The target was the zinc finger CGNR domain-containing protein from Paenibacillus.

Target sequence: MLWDDFVNSEWHDWRGSGRSEDRLGQEKWLHWFMQQEQVTAPDLPSQKELDELRELRSFLLDLIRHIASGEAVTSYQVDILNEWMAKAPVYRKLSQSADQAIHLSYFPENANWTQVMAEISASFASTLEKGDLSRIRICDNPDCLWVYYDDTRNRSKRYCDDKMCGNLMKVRRFRAKKKLSSSPSNSSMPKAEEEL

Starting minibinder sequence: MTAFEKLELHGGPAADRQVHHVSKLRRQLKRRTDSEAAKAALDRLYDQFFEAMVEAVANGATDDELFEIKEAYSRRMREVYRAAQ

Predicted structure:
Amino acid sequence: MLWDDFVNSEWHDWRGSGRSEDRLGQEKWLHWFMQQEQVTAPDLPSQKELDELRELRSFLLDLIRHIASGEAVTSYQVDILNEWMAKAPVYRKLSQSADQAIHLSYFPENANWTQVMAEISASFASTLEKGDLSRIRICDNPDCLWVYYDDTRNRSKRYCDDKMCGNLMKVRRFRAKKKLSSSPSNSSMPKAEEEL
Amino acid sequence: MTAFEKLELHGGPAADRQVHHVSKLRRQLKRRTDSEAAKAALDRLYDQFFEAMVEAVANGATDDELFEIKEAYSRRMREVYRAAQ
Repeated sequence: MLWDDFVNSEWHDWRGSGRSEDRLGQEKWLHWFMQQEQVTAPDLPSQKELDELRELRSFLLDLIRHIASGEAVTSYQVDILNEWMAKAPVYRKLSQSADQAIHLSYFPENANWTQVMAEISASFASTLEKGDLSRIRICDNPDCLWVYYDDTRNRSKRYCDDKMCGNLMKVRRFRAKKKLSSSPSNSSMPKAEEEL
Repeated sequence: MTAFEKLELHGGPAADRQVHHVSKLRRQLKRRTDSEAAKAALDRLYDQFFEAMVEAVANGATDDELFEIKEAYSRRMREVYRAAQ
């Protein structure tokens, strides 16, 4: 989705090194983002546009944290999201396919970063309307904080990726259990597995 | 040494960016399809991508070579998704 690619432009090293990157200021990342999400804007935002993009990201991350904590979206949050969407218009186009089917579509009017910010906001608004909000998650690895959509049947996914943070946490639990089992005072009852 | 342990030990920022990108693409495409067969195929492609990435890192691949691996598997994932539409 456009909004989840956008909010994850702030990357944290899941290994716990303390490294982070703000990818919004990186031309190669912005080019990837525009191609991946099929949005059109100049190769680089101005400094003012970059500050606005960071403001939007901060707002969406706060809203995502609010939703992920189980709280309902407030009318104030809806009003702010509406202000972001109102910054740029869409035009409507009616088309007819070869089978005579008629389609109403909405297109961004402008190819600029203000339009992209409105489109990001509209993509989140669509998720609020049509999506399963209980599946919007933040990685339980405190060093990672990646926003992801839990696609498991039982909503049981706790980490952004099984091969990265999922495996890291398994390895950390195994190493901790191995230390405890080698201690004479703590050999009587190993901790039950939490991952099933 | 497992594939994860090789990536933890020998991986760097460039490899991590590519792994994270493909992991996300897999997730996006799985959400957009109702096909359980397509979801399973996307998971198998991710497993193959992860092994290819770990091997490339262990062999001293350049950032451009890692990017090319990411592009190849991203194309394959989009093809699986399109075929399921």

All structures and binding outcomes described here were computed rather than measured.

The first mutant, H20V+S23Y, scored far below the starting design. On binder helix 2, His20 had rested against target Trp146, and Ser23 had hydrogen-bonded to target Asp161. The mutant could not be placed reliably on the target. Valine may have been too short, or tyrosine too bulky, but the two effects could not be separated.

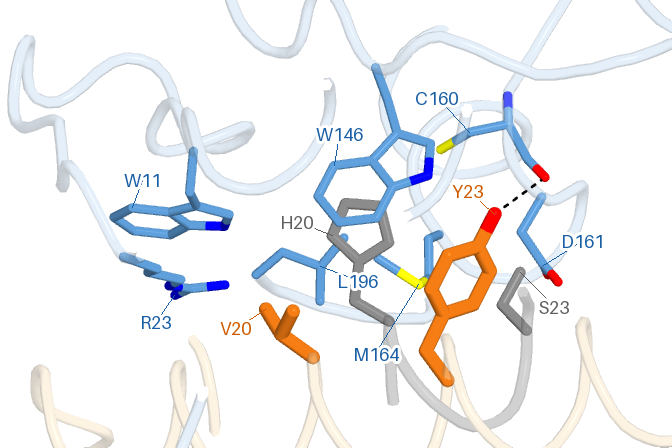
S23Y and H20V near target Trp146, Cys160, Asp161 and Met164, with old side chains in gray, new ones in orange and target residues in blue. Each close-up shows one of several predicted models, with close polar atoms joined by dashes; the text follows the consensus of the predictions, so the two can differ.

P13E+Y46H was predicted to bind worse than the starting design. Binder Pro13 had lain against target Arg19, while Tyr46, on helix 3, had hydrogen-bonded to target Asp161 and leaned on Lys163. No dependable model of the complex emerged to show what replaced these contacts.

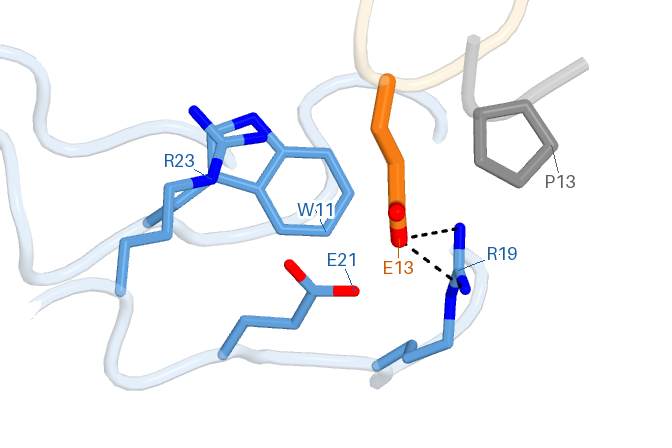
P13E with target Trp11, Arg19, Glu21 and Arg23.

R31W+R78H left computed binding essentially unchanged and was not kept. On binder helix 2, Trp31 met target Asp151, whereas arginine had met Tyr149, apparently an even exchange. Position 78, on helix 4, had no lasting contact in either form.

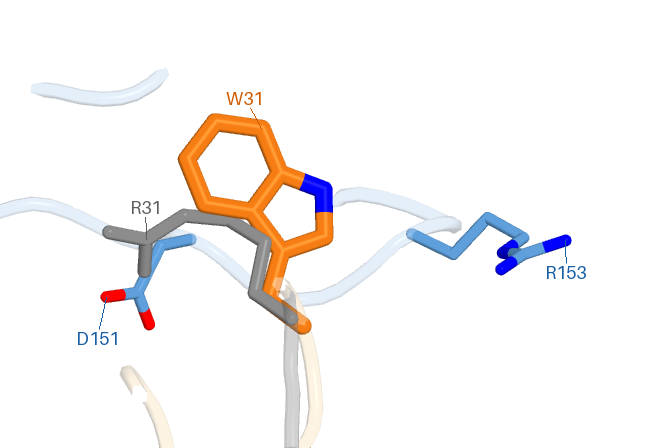
R31W with target Asp151 and Arg153, the old binder superimposed on the new pose.

G12Y+Q28K also scored level with the starting design. The binder's loop residue Gly12 had only grazed target Arg15, and Gln28 had hydrogen-bonded to target Asp5. Neither replacement engaged the target steadily, and binder Asp16 lost its salt bridge to target Arg15. These losses were either cheap or offset, perhaps by a new contact between binder His20 and target Cys160.

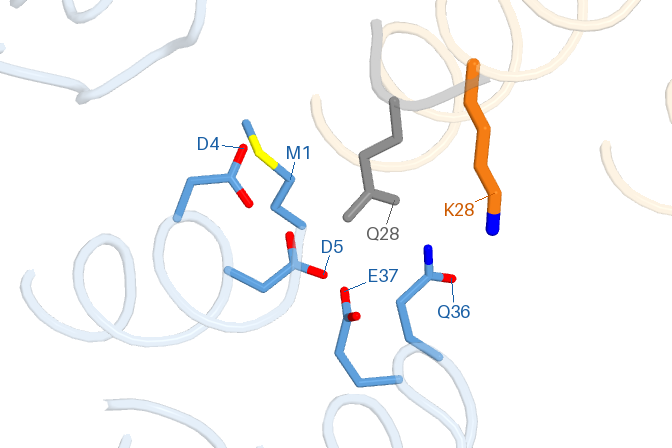
Q28K with target Met1, Asp4, Asp5, Gln36 and Glu37.

The calculation disfavored S23K+F50Y relative to the starting design. Binder Ser23 had bonded to target Asp161, and Phe50, on helix 3, had lain along target Lys163. The mutant's binding geometry was uncertain. Although lysine complements aspartate in charge, position 23 may lack room for a large side chain, which would also fit the earlier tyrosine result. Neither substitution was tested alone.

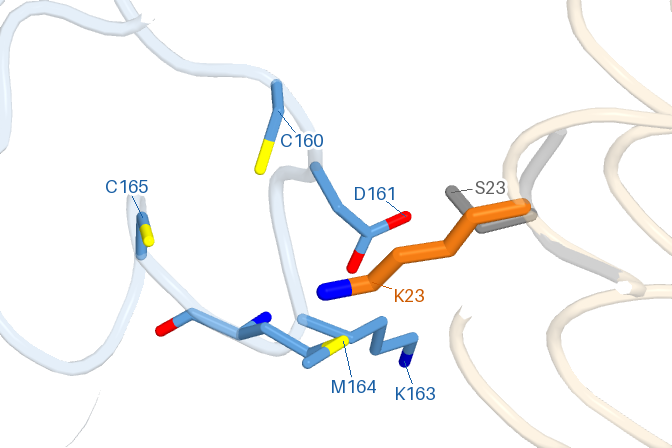
S23K with target Cys160, Asp161, Lys163 and Met164, the mutant superimposed on the earlier design's pose.

R17L was predicted to strengthen binding greatly and became the best design so far. Arg17, on binder helix 2, had formed a salt bridge with target Glu21 but sat close to the like charge of target Arg23. Leucine instead settled against target Trp32. Hydrogen bonds also appeared from binder Asp16 to target Trp11 and, through the backbone, from binder Glu8 and Pro13 to target Arg15 and Arg23, respectively. Relieving repulsion and covering an aromatic surface probably outweighed the lost ion pair.

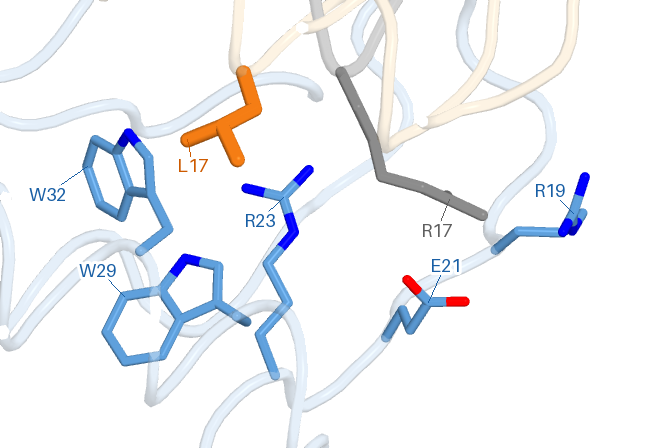
R17L with target Glu21, Arg23, Trp29 and Trp32.

With E8D+Y46H added to the Leu17 design, computed binding went down. Glu8, on binder helix 1, had made a salt bridge to target Arg175 and a backbone hydrogen bond to Arg15. The shorter aspartate kept neither, and binder Phe4 parted from target Trp14. His46 preserved the tyrosine's contacts with target Asp161 and Lys163, so helix 1 seemed the likelier source of the loss, although Y46H could not be excluded.

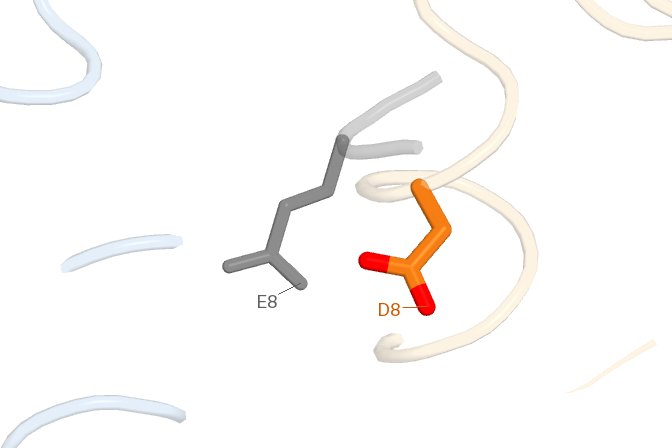
E8D, with the old binder superimposed on the new pose and no target residue near enough to draw.

K24Y scored below the best design so far. Lys24, on binder helix 2, had formed salt bridges with target Asp4 and Asp5. Tyrosine still touched both and hydrogen-bonded to Asp4 and the backbone of target Met1, but it offered no countercharge. Binder Leu17 and Phe67 also left target Trp32, and binder Arg27 lost its salt bridge to target Asp151, suggesting that the ring was accommodated at a cost elsewhere.

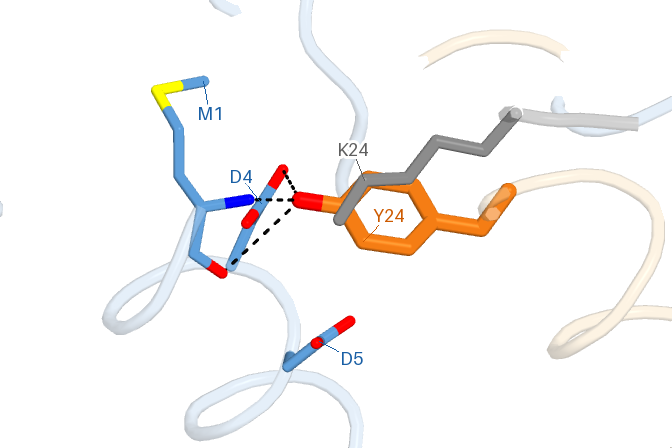
K24Y with target Met1, Asp4 and Asp5.

L9A made no appreciable difference to predicted binding and was not carried forward. Neither side chain at this helix 1 position held a steady target contact. The salt bridge from binder Arg27 to target Asp151 disappeared here too, so it probably contributed little.

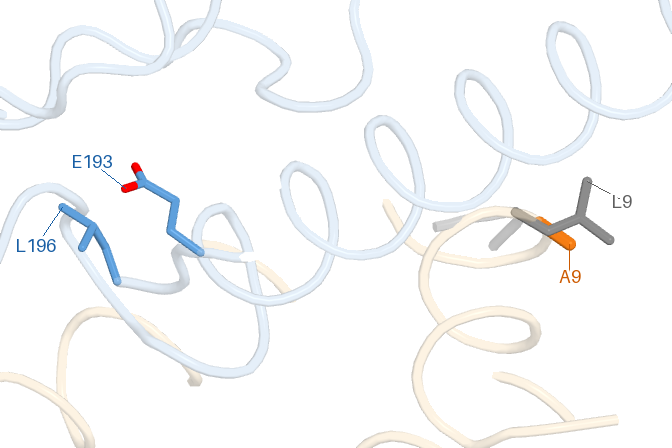
L9A with target Glu193 and Leu196.

L9Q+K24M was predicted to bind about as well as the Leu17 design, which was retained. Binder position 9 remained uninvolved. Met24 gave up the lysine's salt bridges and lay against target Asp4 and Trp146, while binder Leu17 again lost target Trp32. A positive charge at position 24 therefore appeared dispensable, perhaps because flexible methionine compensated with nonpolar contact.

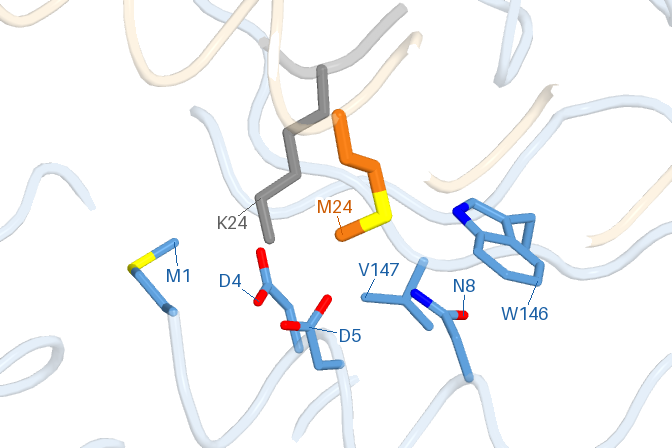
K24M with target Asp4, Asp5 and Trp146.

K24H+R27N was predicted to weaken binding. Binder His24 replaced the salt bridges with a contact to target Asp4 and a hydrogen bond to Asp5. A turn further along helix 2, Arg27 had stretched across target Asp151 and Lys157, which the shorter asparagine scarcely reached. Binder Pro13, Leu17 and His20 also lost contacts, although Arg26 gained a salt bridge to target Asp161. Either edit could have been responsible.

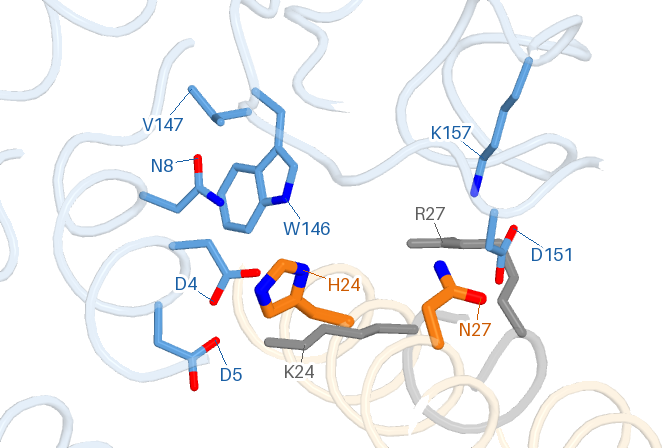
K24H and R27N with target Asp4, Asp5, Trp146, Asp151 and Lys157.

Computed binding went down sharply with F4D+Y46E. Phe4, on binder helix 1, had nestled among target Trp14, Asn167, Leu168 and Val171, and binder Tyr46 had engaged target Asp161 and Lys163. No trustworthy arrangement was found for the mutant. Both edits were plausibly costly, since one brought a charge to a largely hydrophobic patch and the other set a carboxylate near an aspartate.

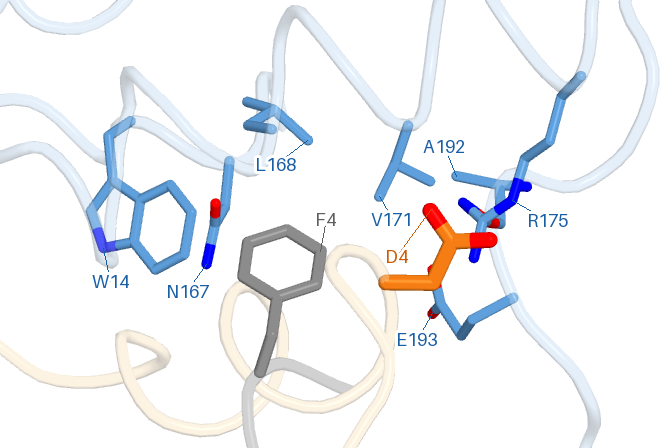
F4D with target Trp14, Asn167, Leu168 and Val171, the mutant superimposed on the earlier design's pose.

E8L+L9K was favored by the calculation, and both edits joined R17L in the best design so far. Binder Leu8 lay against target Trp14, in place of the glutamate's bonds to Arg175 and Arg15, while Lys9 found no steady partner. Hydrophobic contact at position 8 was the likelier explanation, given the earlier tolerance of changes at position 9, but E8L was not tested alone.

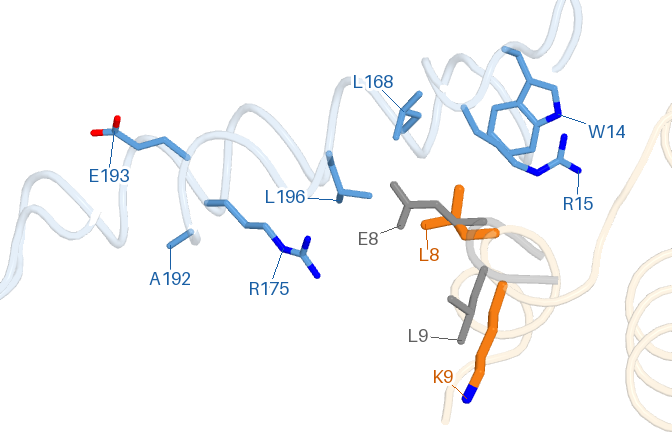
E8L and L9K with target Trp14, Arg15, Leu168 and Arg175.

K6L scored about the same as this new design and was not adopted. Position 6, on binder helix 1, stayed clear of the target with either side chain. An added contact between binder Leu8 and target Leu196 brought no evident benefit.

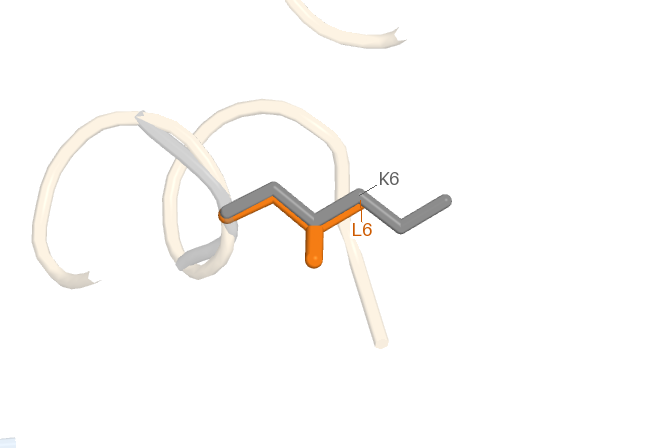
K6L, with no target residue within drawing distance.

P13Y+D16Y was predicted to bind far worse than the best design so far. Early in binder helix 2, Pro13 had fitted against target Trp11 and Glu21, with a backbone hydrogen bond to Arg23. Binder Asp16 had hydrogen-bonded to target Trp11 and Trp14 and paired with Arg15. The tyrosines spread over target Trp11, Trp146 and their neighbors, and Tyr13 hydrogen-bonded to target Trp29, but the original polar bonds were gone. Added aromatic surface apparently could not replace that specific network.

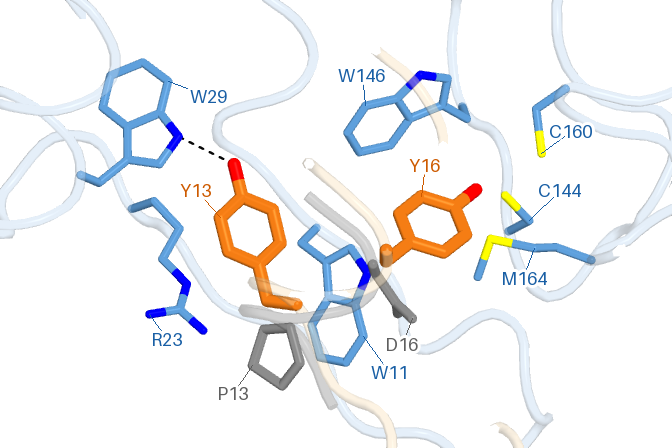
D16Y and P13Y with target Trp11, Arg23, Trp29, Trp146 and Met164.

L8E+L17R, which restored two starting residues, was strongly disfavored by the calculation. Binder Glu8 lost the leucine's contact with target Trp14 and only skimmed Arg15, Leu168 and Arg175. Binder Leu17 had covered target Trp29 and Trp32, whereas arginine returned to Glu21 and the like-charged Arg23. The reversal supported the inference that nonpolar contact with the tryptophans suited these sites better than charge pairing.

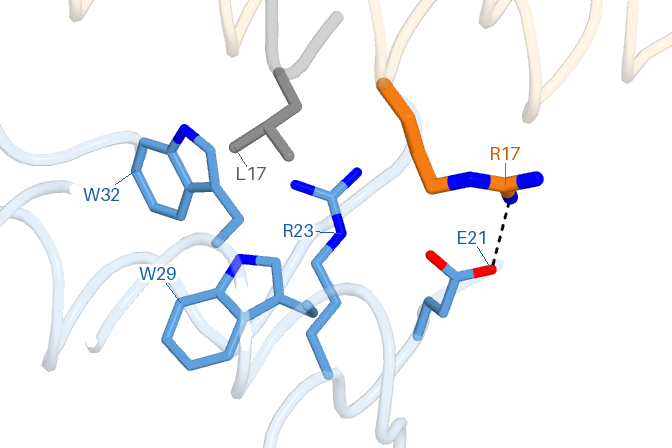
L17R with target Glu21, Arg23, Trp29 and Trp32.

Q18R+F50P scored below the best design so far. Binder Gln18 had only brushed target Trp32, and arginine made no lasting contact. Pro50 lost the phenylalanine's contact with target Lys163, while binder Phe4 shifted from target Trp14, Asn167 and Leu168 toward Lys163 and Met164. Proline lacks the backbone hydrogen-bond donor that a helix relies on and may have distorted helix 3, though its effect was not isolated.

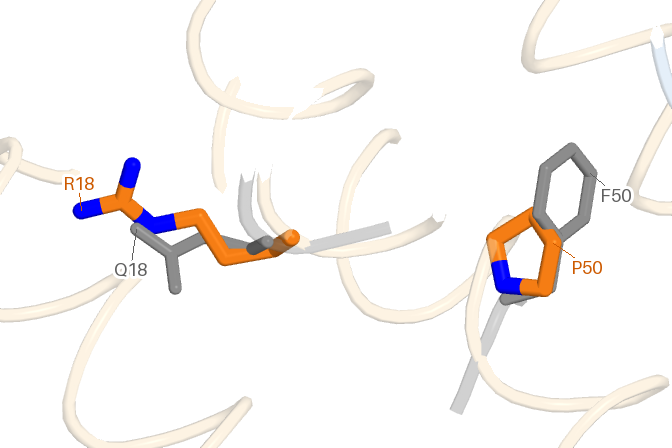
F50P and Q18R, with the old binder superimposed on the new pose and no target residue close enough to show.

Computed binding went up with H10Y+V54A, and both edits were kept. Neither binder position 10, on helix 1, nor position 54, on helix 3, touched the target steadily before or after, so their own contacts did not explain the gain. Binder Leu8 gained contact with target Arg15, including a backbone hydrogen bond, which may have reflected an indirect adjustment of helix 1.

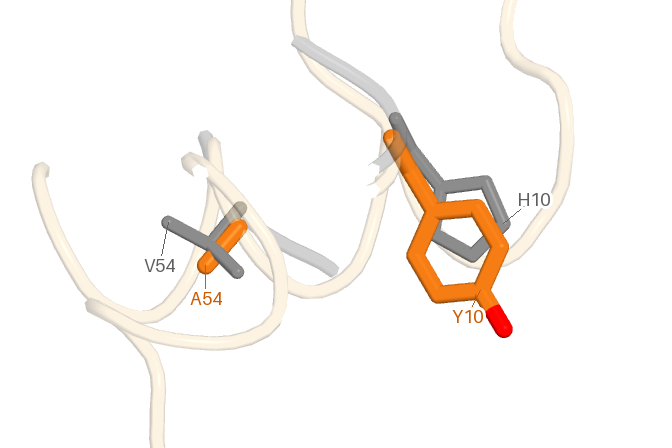
H10Y and V54A, with no target residue near enough to draw.

The best design overall was E8L+L9K+H10Y+R17L+V54A, which was predicted to bind far better than the starting design, through a confidently modelled interface.

Final sequence: MTAFEKLLKYGGPAADLQVHHVSKLRRQLKRRTDSEAAKAALDRLYDQFFEAMAEAVANGATDDELFEIKEAYSRRMREVYRAAQ

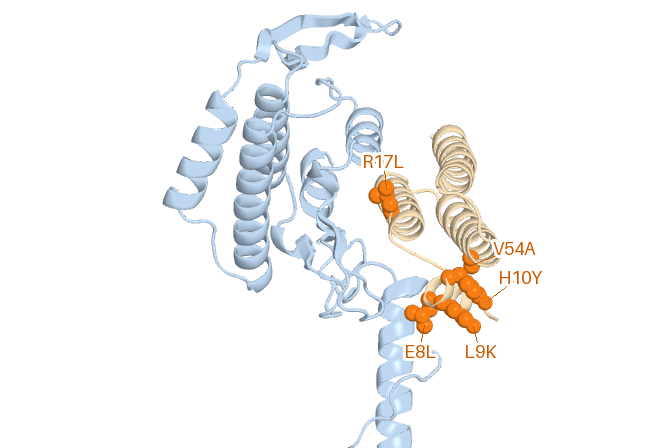
The whole final complex, with the target in pale blue, the binder in pale orange and side chains that differ from the start as orange spheres.

Taken together, the predictions favored a binder that met the target's tryptophans with hydrophobic side chains. The clearest case was Leu17 against target Trp29 and Trp32, the only gain traced to a single edit. Binder Phe4, Leu7 and Leu8 gathered around target Trp14, and Phe67 joined in covering Trp32. Along helix 2, the favored design kept the compact Pro13 and the hydrogen-bonding Asp16 beside target Trp11, His20 against target Trp146 and Met164, and the small, polar Ser23 at target Asp161. On helix 3, it kept the aromatic Tyr46 and Phe50 against target Lys163, with Tyr46 also bonding to Asp161. The evidence for these retained residues came from paired edits or modelled contacts alone.

Complementary charges completed the modelled interface. Binder Lys24 faced target Asp4 and Asp5, although flexible methionine was tolerated there, and the unedited binder Asp47, Asp63 and Asp64 paired with target Lys163 or Lys28. The predictions disfavored arginine at binder position 17 and tyrosine at 24. They also went against mutants containing acidic residues at 4, 8, 13 or 46, large side chains at 13, 16 or 23, histidine at 24 together with a shortened residue 27, or proline within helix 3. Edits at positions 6, 9, 12, 28, 31 and 78 showed no clear predicted benefit of their own.